Notes on a Minibinder Against Sorting Nexin-15

The target is sorting nexin-15, a member of a protein family that takes part in membrane trafficking. The sequence shown may be only one domain of it. The binder is a minibinder of 87 residues. Structures and binding effects here all come from computer models, not from experiments, so every effect is a prediction.

Target sequence: MSRQAKDDFLRHYTVSDPRTHPKGYTEYKVTAQFISKKDPEDVKEVVVWKRYSDFHKLHGDLAYTHRNLFRRLEEFPAFPRAQVFGRFEASVIEERRKGAEDLLRFTVHIPALNNSPQLKEFFRGGEVTRPSEASRDLHILPPPLIPTPLPTPPGSSLTSDLWQ
Starting binder sequence: GASIASLEAAIEELRILYERGATAEQIMYRLERILRASGISEADYEYIMKPFRQLVESGEAEDPVMLEAFLESLIEIHRKRIKRLLQ

Computed backbone of the complex, before any changes:
């Protein structure tokens, strides 16, 4: 049973900015946006960097939860196959990025997945920030030149509060 | 041909070793010996061994899904290489 407090925020997931790690794997920037339903200008982001094996594990964990708890009326999204050779080809990197994003966006519609401990753990230790939409607004309006130092984010407890 | 069947048989031996509890590192050493004995070029040797060493170093080789994907890819790559040579 989903709780109304969890529905006070809209969630939006993006997977972006692939980069190759020196140990020979691609990392992806995973962003969870939490948008207040009461104040759409109140947006918080949690950012983690994850690789294919992290998504593959998450996909399996969520598929298991989905199969055990859900009617067979809704199909669980596919995920790109494990692949070693050619994994640095642009098409494979993009296919994995899209598959990871599709997986995360699927969870938004299913409270048992959206609130799962596996998804919460996937984002544990993520950096909580307020996203700058300033590139668009600053592009339209002349920006002030005063740099604002970013506050040091509180520890991982803020990430847990967002998942309540 | 015969070289295709010989490499596929050697790769199947690695899968059997893994099923019997061999570590990813033991599989890596066995694969190195197979490739060295096969007489492939140093470039082909590194093409095969570099990705596997990376899986071991990253910890991904302990995932049986990743190890199996590697072994299947070796067979597919070898078949494609032979096909191109026959054109």

The starting design meets the target with its helices 3 and 4. The centre of the site is a target loop, A82 to F88, and F85 is its busiest residue: binder residues Y47, P51, F70, S73 and I77 all pack against it. Binder L55 and F70 cover target V84, and A69 sits on A82. Toward the edges, Q54 packs on G24 and hydrogen-bonds to R87, while S58 packs on Y25 and its backbone hydrogen-bonds to R51. V65 and M66 rest on target H56 and Y52. Each variant below changes one or two binder residues in the working design, the best found so far.

1. The first variant carries E60G, in the loop after helix 3, and S73D, in helix 4. Owing to this pair, the complex is predicted to weaken, so the working design stays as it was. E60 makes only slight contact with the target, and G60 makes less. S73 packs on F85; D73 still does, and adds a salt bridge to target R81 and hydrogen bonds to the backbone of V84 and F85. Meanwhile L55 loses its packing on V84. One possible reading is that the new polar contacts do not repay that loss, but the two mutations are not separated.

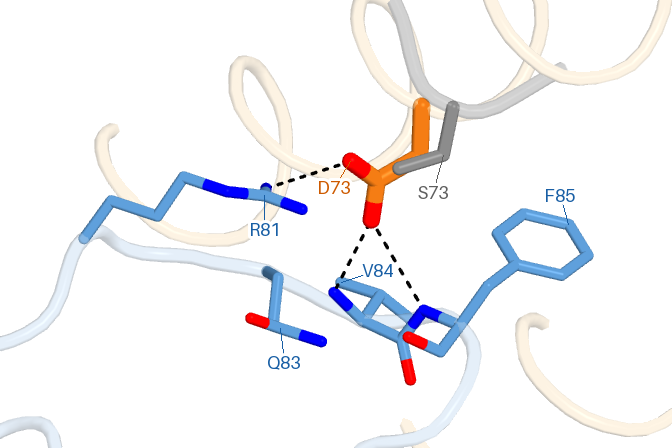
Close-up of S73D with target residues R81, Q83, V84 and F85; the old side chain is gray, the new one orange and the target blue. Dashes in these pictures mark polar contacts in a single prediction; some don't hold up in repeat predictions, and the text doesn't count them.

2. The next variant pairs Q54E, in helix 3, with L86Q, near the end of helix 4. Its modelled interaction keeps about the strength of the working design, which is not replaced. Q54 packs on target G24 and hydrogen-bonds to R87; E54 has only light contact with R87 and F88. Position 86 has no steady contact before or after. Perhaps the attraction between a negative side chain and the positive R87 offsets what is lost, though the contacts do not show this.

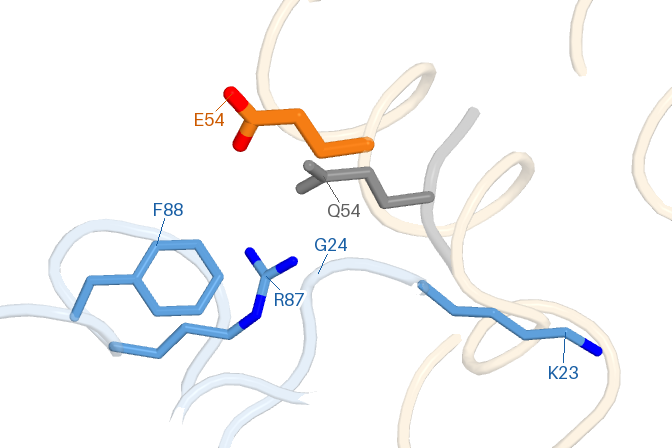
Close-up of Q54E with target residues K23, G24, R87 and F88.

3. This variant makes a single mutation, R81F, in the binder's helix 4. With R81F, predicted binding comes out about equal to the working design, which is kept. Neither the binder's arginine nor the phenylalanine touches the target steadily. Away from the interface, even a change from charged to aromatic may matter little to binding.

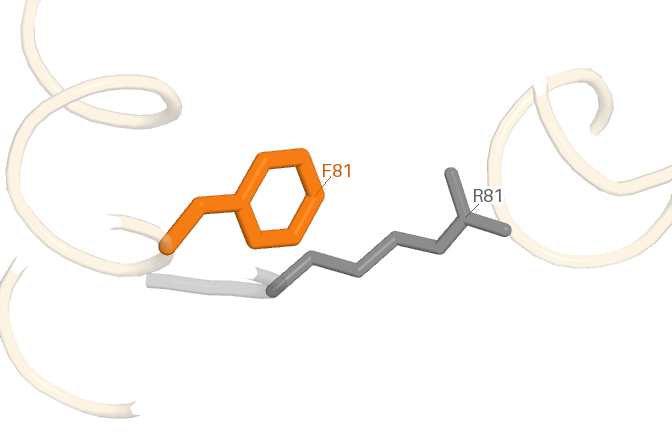
Close-up of R81F, with no target residue close enough to be drawn.

4. Two neighbours in helix 3 change together: P51T and F52Y. Against the working design, this variant likely wins on binding, and both mutations are carried forward. P51 packs on target F85, and so does T51. Binder position 52 has no steady contact as either residue. Nearby, I48 now packs on F85 as well. Proline cannot supply a backbone hydrogen bond within a helix and threonine can, which may help, but the share of each mutation is unknown.

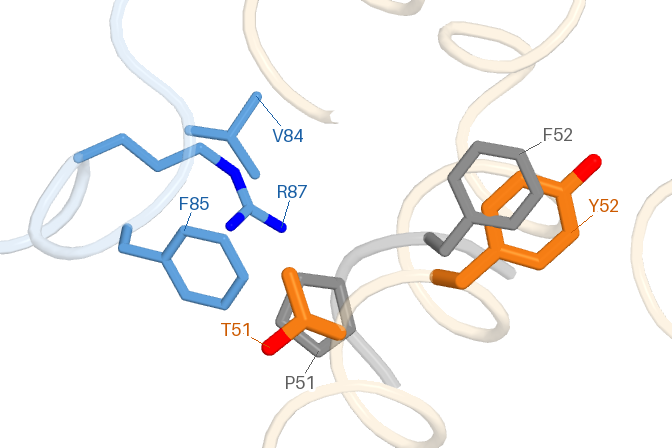
Close-up of P51T and F52Y with target residues V84, F85 and R87.

5. The next mutation is L74F, in helix 4. Owing to L74F, the complex is expected to weaken, and the leucine stays. L74 packs on target F85, whereas F74 only grazes it. Both side chains are nonpolar, so the likelier problem is size or shape: the larger, flat ring seems not to fit where leucine does.

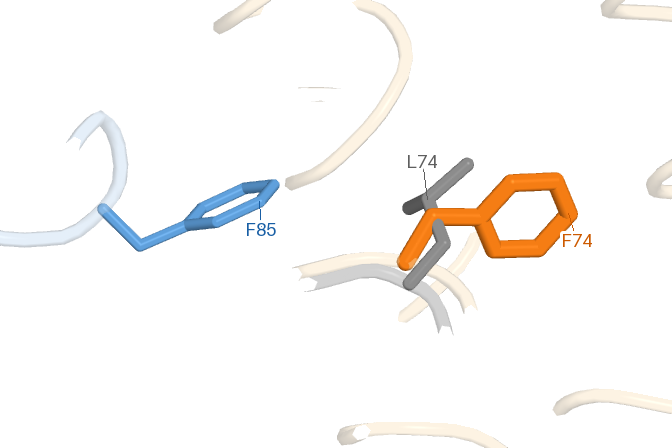
Close-up of L74F with target residue F85.

6. Here I48M, in helix 3, joins A69F, in helix 4. The modelled interaction loses a great deal of strength against the working design, and neither mutation is kept. In the working design I48 packs on target F85 and A69 on A82. For the variant, the model settles on no reliable placement, so its contacts cannot be read. Putting a bulky ring where a small alanine sat is a plausible cause, but I48M came with it and may share the blame.

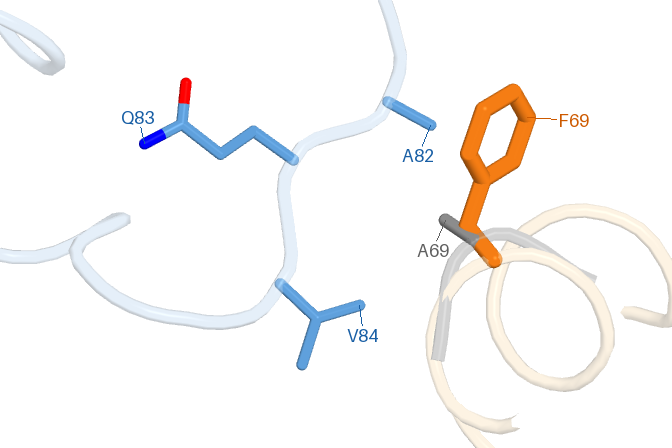
Close-up of A69F with target residues A82, Q83 and V84.

7. Helix 4 takes two mutations, A69L and S73D. With this pair, predicted binding comes out far weaker than for the working design, which remains in place. L69 still packs on target A82. D73 forms a salt bridge with target R81, packs on Q83 and F85, and hydrogen-bonds to the backbone of V84; binder D63 also gains a hydrogen bond to S53. Yet the whole pose shifts, and M66 loses its packing on target Y52. Leucine's extra bulk may push the helix out of place, though the pair leaves this open. Added polar contacts clearly do not guarantee a better prediction.

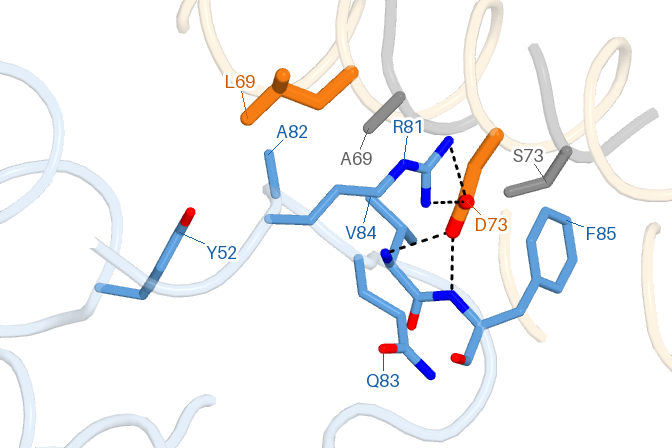
Close-up of S73D and A69L with target residues Y52, R81, A82, Q83, V84 and F85.

8. Position 73 changes again, this time alone: S73G. Against the working design, S73G likely wins on binding, and it is carried forward beside T51 and Y52. S73 packs on target F85, while G73 hardly meets it. The contacts therefore do not explain the gain, especially as glycine usually makes a helix more flexible. Having no side chain at this crowded spot may be an advantage.

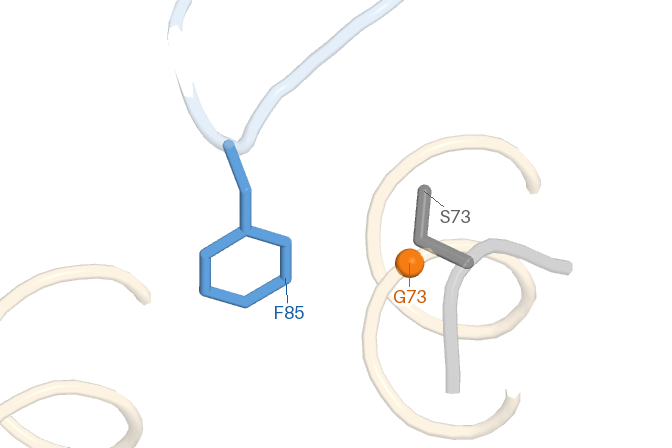
Close-up of S73G with target residue F85.

9. The mutation Q54W puts a large aromatic residue in helix 3. Owing to Q54W, the complex is predicted to weaken, and Q54 is retained. Q54 hydrogen-bonds to target R87; W54 instead packs on G24 and F88, and binder E60 picks up a salt bridge with R87. The variant gains contacts and still ranks lower. The contacts alone do not say why, but tryptophan's bulk may suit this position poorly.

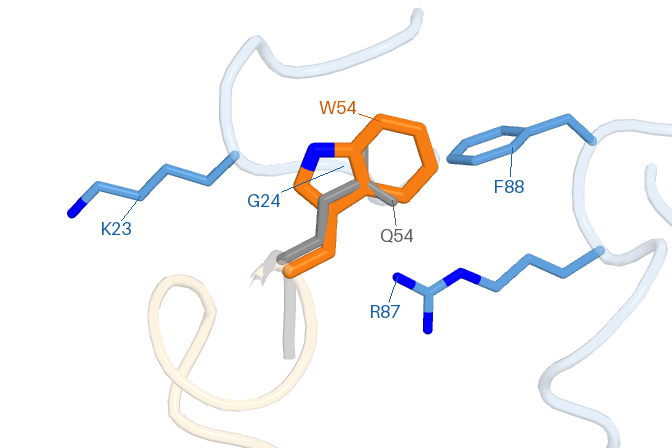
Close-up of Q54W with target residues K23, G24, R87 and F88.

10. A69N tests a polar residue in helix 4. The modelled interaction loses strength against the working design, so A69 stays. N69 still packs on target A82, but M66 no longer packs on Y52. An amide is both larger and more polar than alanine's methyl group, and probably a poorer partner for the nonpolar A82.

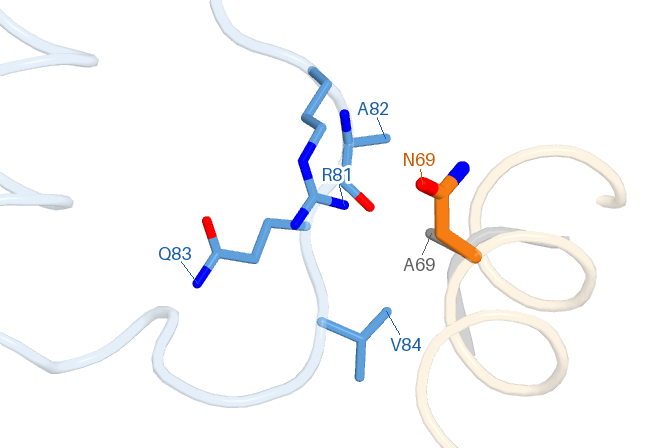
Close-up of A69N with target residues R81, A82, Q83 and V84.

11. I77V trims one carbon from a side chain in helix 4. With I77V, predicted binding comes out about equal to the working design, which is unchanged. Isoleucine and valine both pack on target F85. They are alike in shape and polarity, which fits the tie.

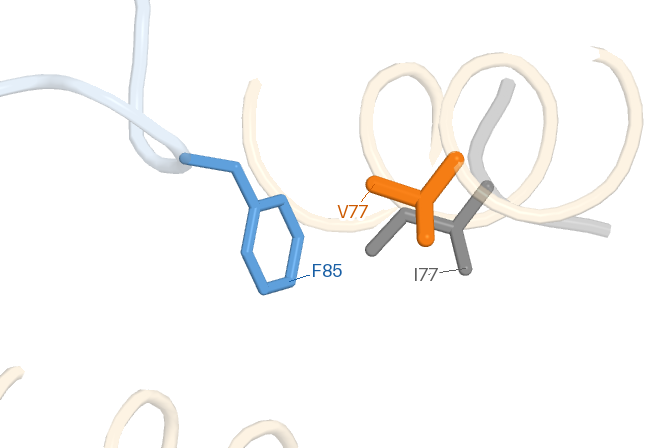
Close-up of I77V with target residue F85.

12. This variant combines E57I, in helix 3, with F70P, in helix 4. Against the working design, it likely loses on binding by a wide margin, and neither mutation is adopted. E57 lightly touches target K23, and F70 packs on V84 and F85. The variant has no pose the model trusts, so the new contacts are unknown. Proline tends to disrupt a helix and also removes the aromatic ring, so F70P is a natural suspect, but E57I is not cleared.

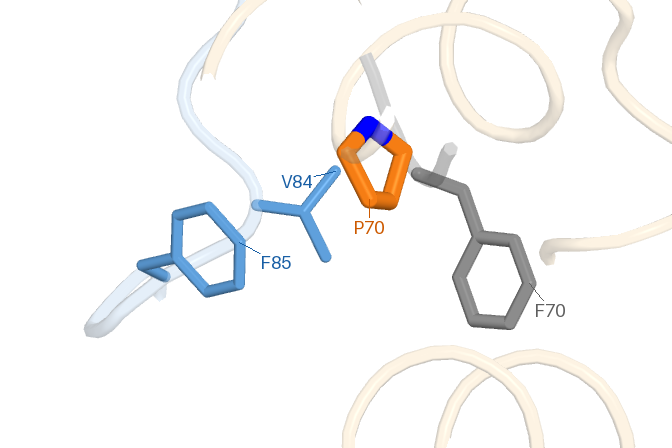
Close-up of F70P with target residues V84 and F85.

13. R30E reverses a charge in helix 2. Owing to R30E, the complex is neither strengthened nor weakened in the prediction, and R30 is kept. Neither residue has a steady contact with the target, so the side chain is probably too remote to matter.

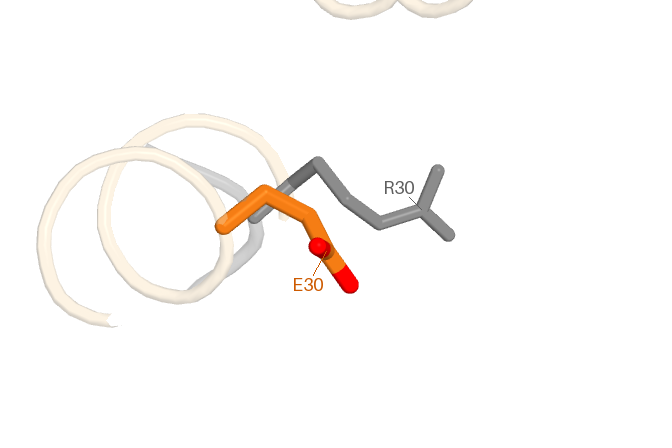
Close-up of R30E, with no target residue close enough to be drawn.

14. T51V returns to position 51 in helix 3. The modelled interaction keeps the strength of the working design, and T51 stays. Threonine and valine both pack on target F85. They are nearly the same size, so the hydroxyl group seems to add little here.

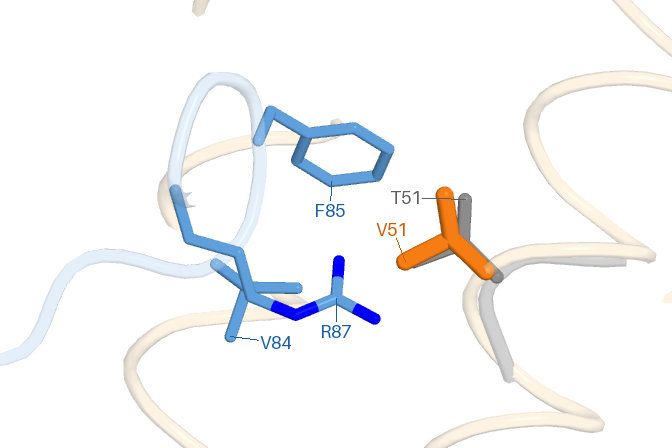
Close-up of T51V with target residues V84, F85 and R87.

15. I77E places a charged residue in helix 4. With I77E, predicted binding comes out about equal to the working design, which is kept. E77 still packs on target F85, as I77 does. The position appears to tolerate charge, perhaps because the longer side chain can keep its charged end in water.

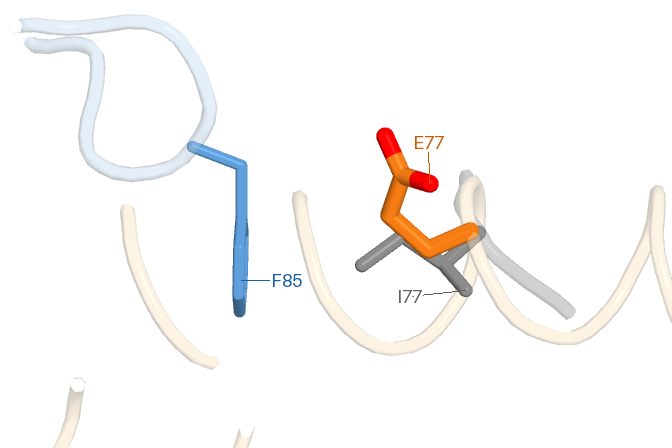
Close-up of I77E with target residue F85.

16. The last variant joins Y47I, in helix 3, to F70Y, in helix 4. Against the working design, it likely ties on binding, so nothing changes. I47 packs on target F85 as Y47 does, and Y70 keeps the packing of F70 on V84 and F85. With the contacts preserved, a tie is unsurprising.

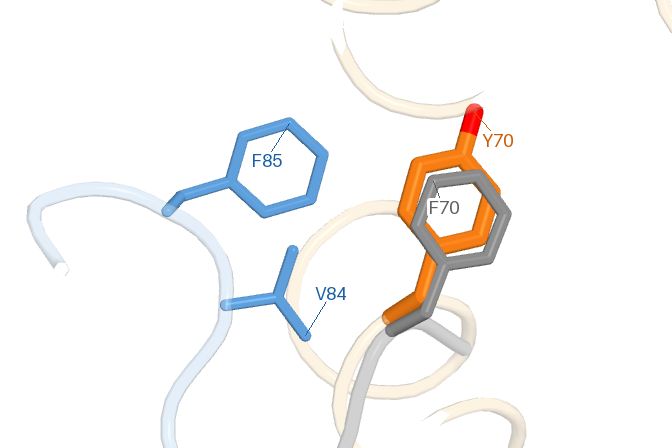
Close-up of F70Y with target residues V84 and F85.

The overall best is the variant from paragraph 8: the starting design with P51T, F52Y and S73G. It is predicted to bind far better than the start, and its modelled interface is confident.

Final binder sequence: GASIASLEAAIEELRILYERGATAEQIMYRLERILRASGISEADYEYIMKTYRQLVESGEAEDPVMLEAFLEGLIEIHRKRIKRLLQ

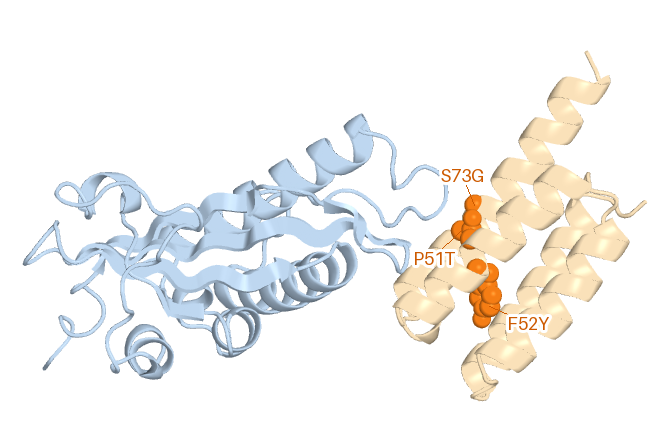
The whole final complex, with the target pale blue, the binder pale orange and the side chains that differ from the start as orange spheres.

What does this target want from a binder? The predictions favor two helices closing around the loop at F85, with nonpolar side chains at its centre. Position 74 favors leucine over phenylalanine. Position 70 accepts phenylalanine or tyrosine, and proline is best avoided there, though it was tried only alongside E57I. Position 69 favors a small, nonpolar alanine: asparagine alone does worse, and leucine and phenylalanine fail in company. Position 73 favors glycine, while aspartate loses both times, each time with a partner. Position 51 does equally well with threonine or valine, and the gain over proline came together with F52Y. Position 54 favors glutamine over tryptophan, and glutamate seems tolerable. Position 77 is forgiving, since isoleucine, valine and glutamate all rank alike. The broader lesson is that counting contacts is not enough: some variants here gain salt bridges or packing and are still predicted to bind less well, while S73G gives up packing and is predicted to bind better.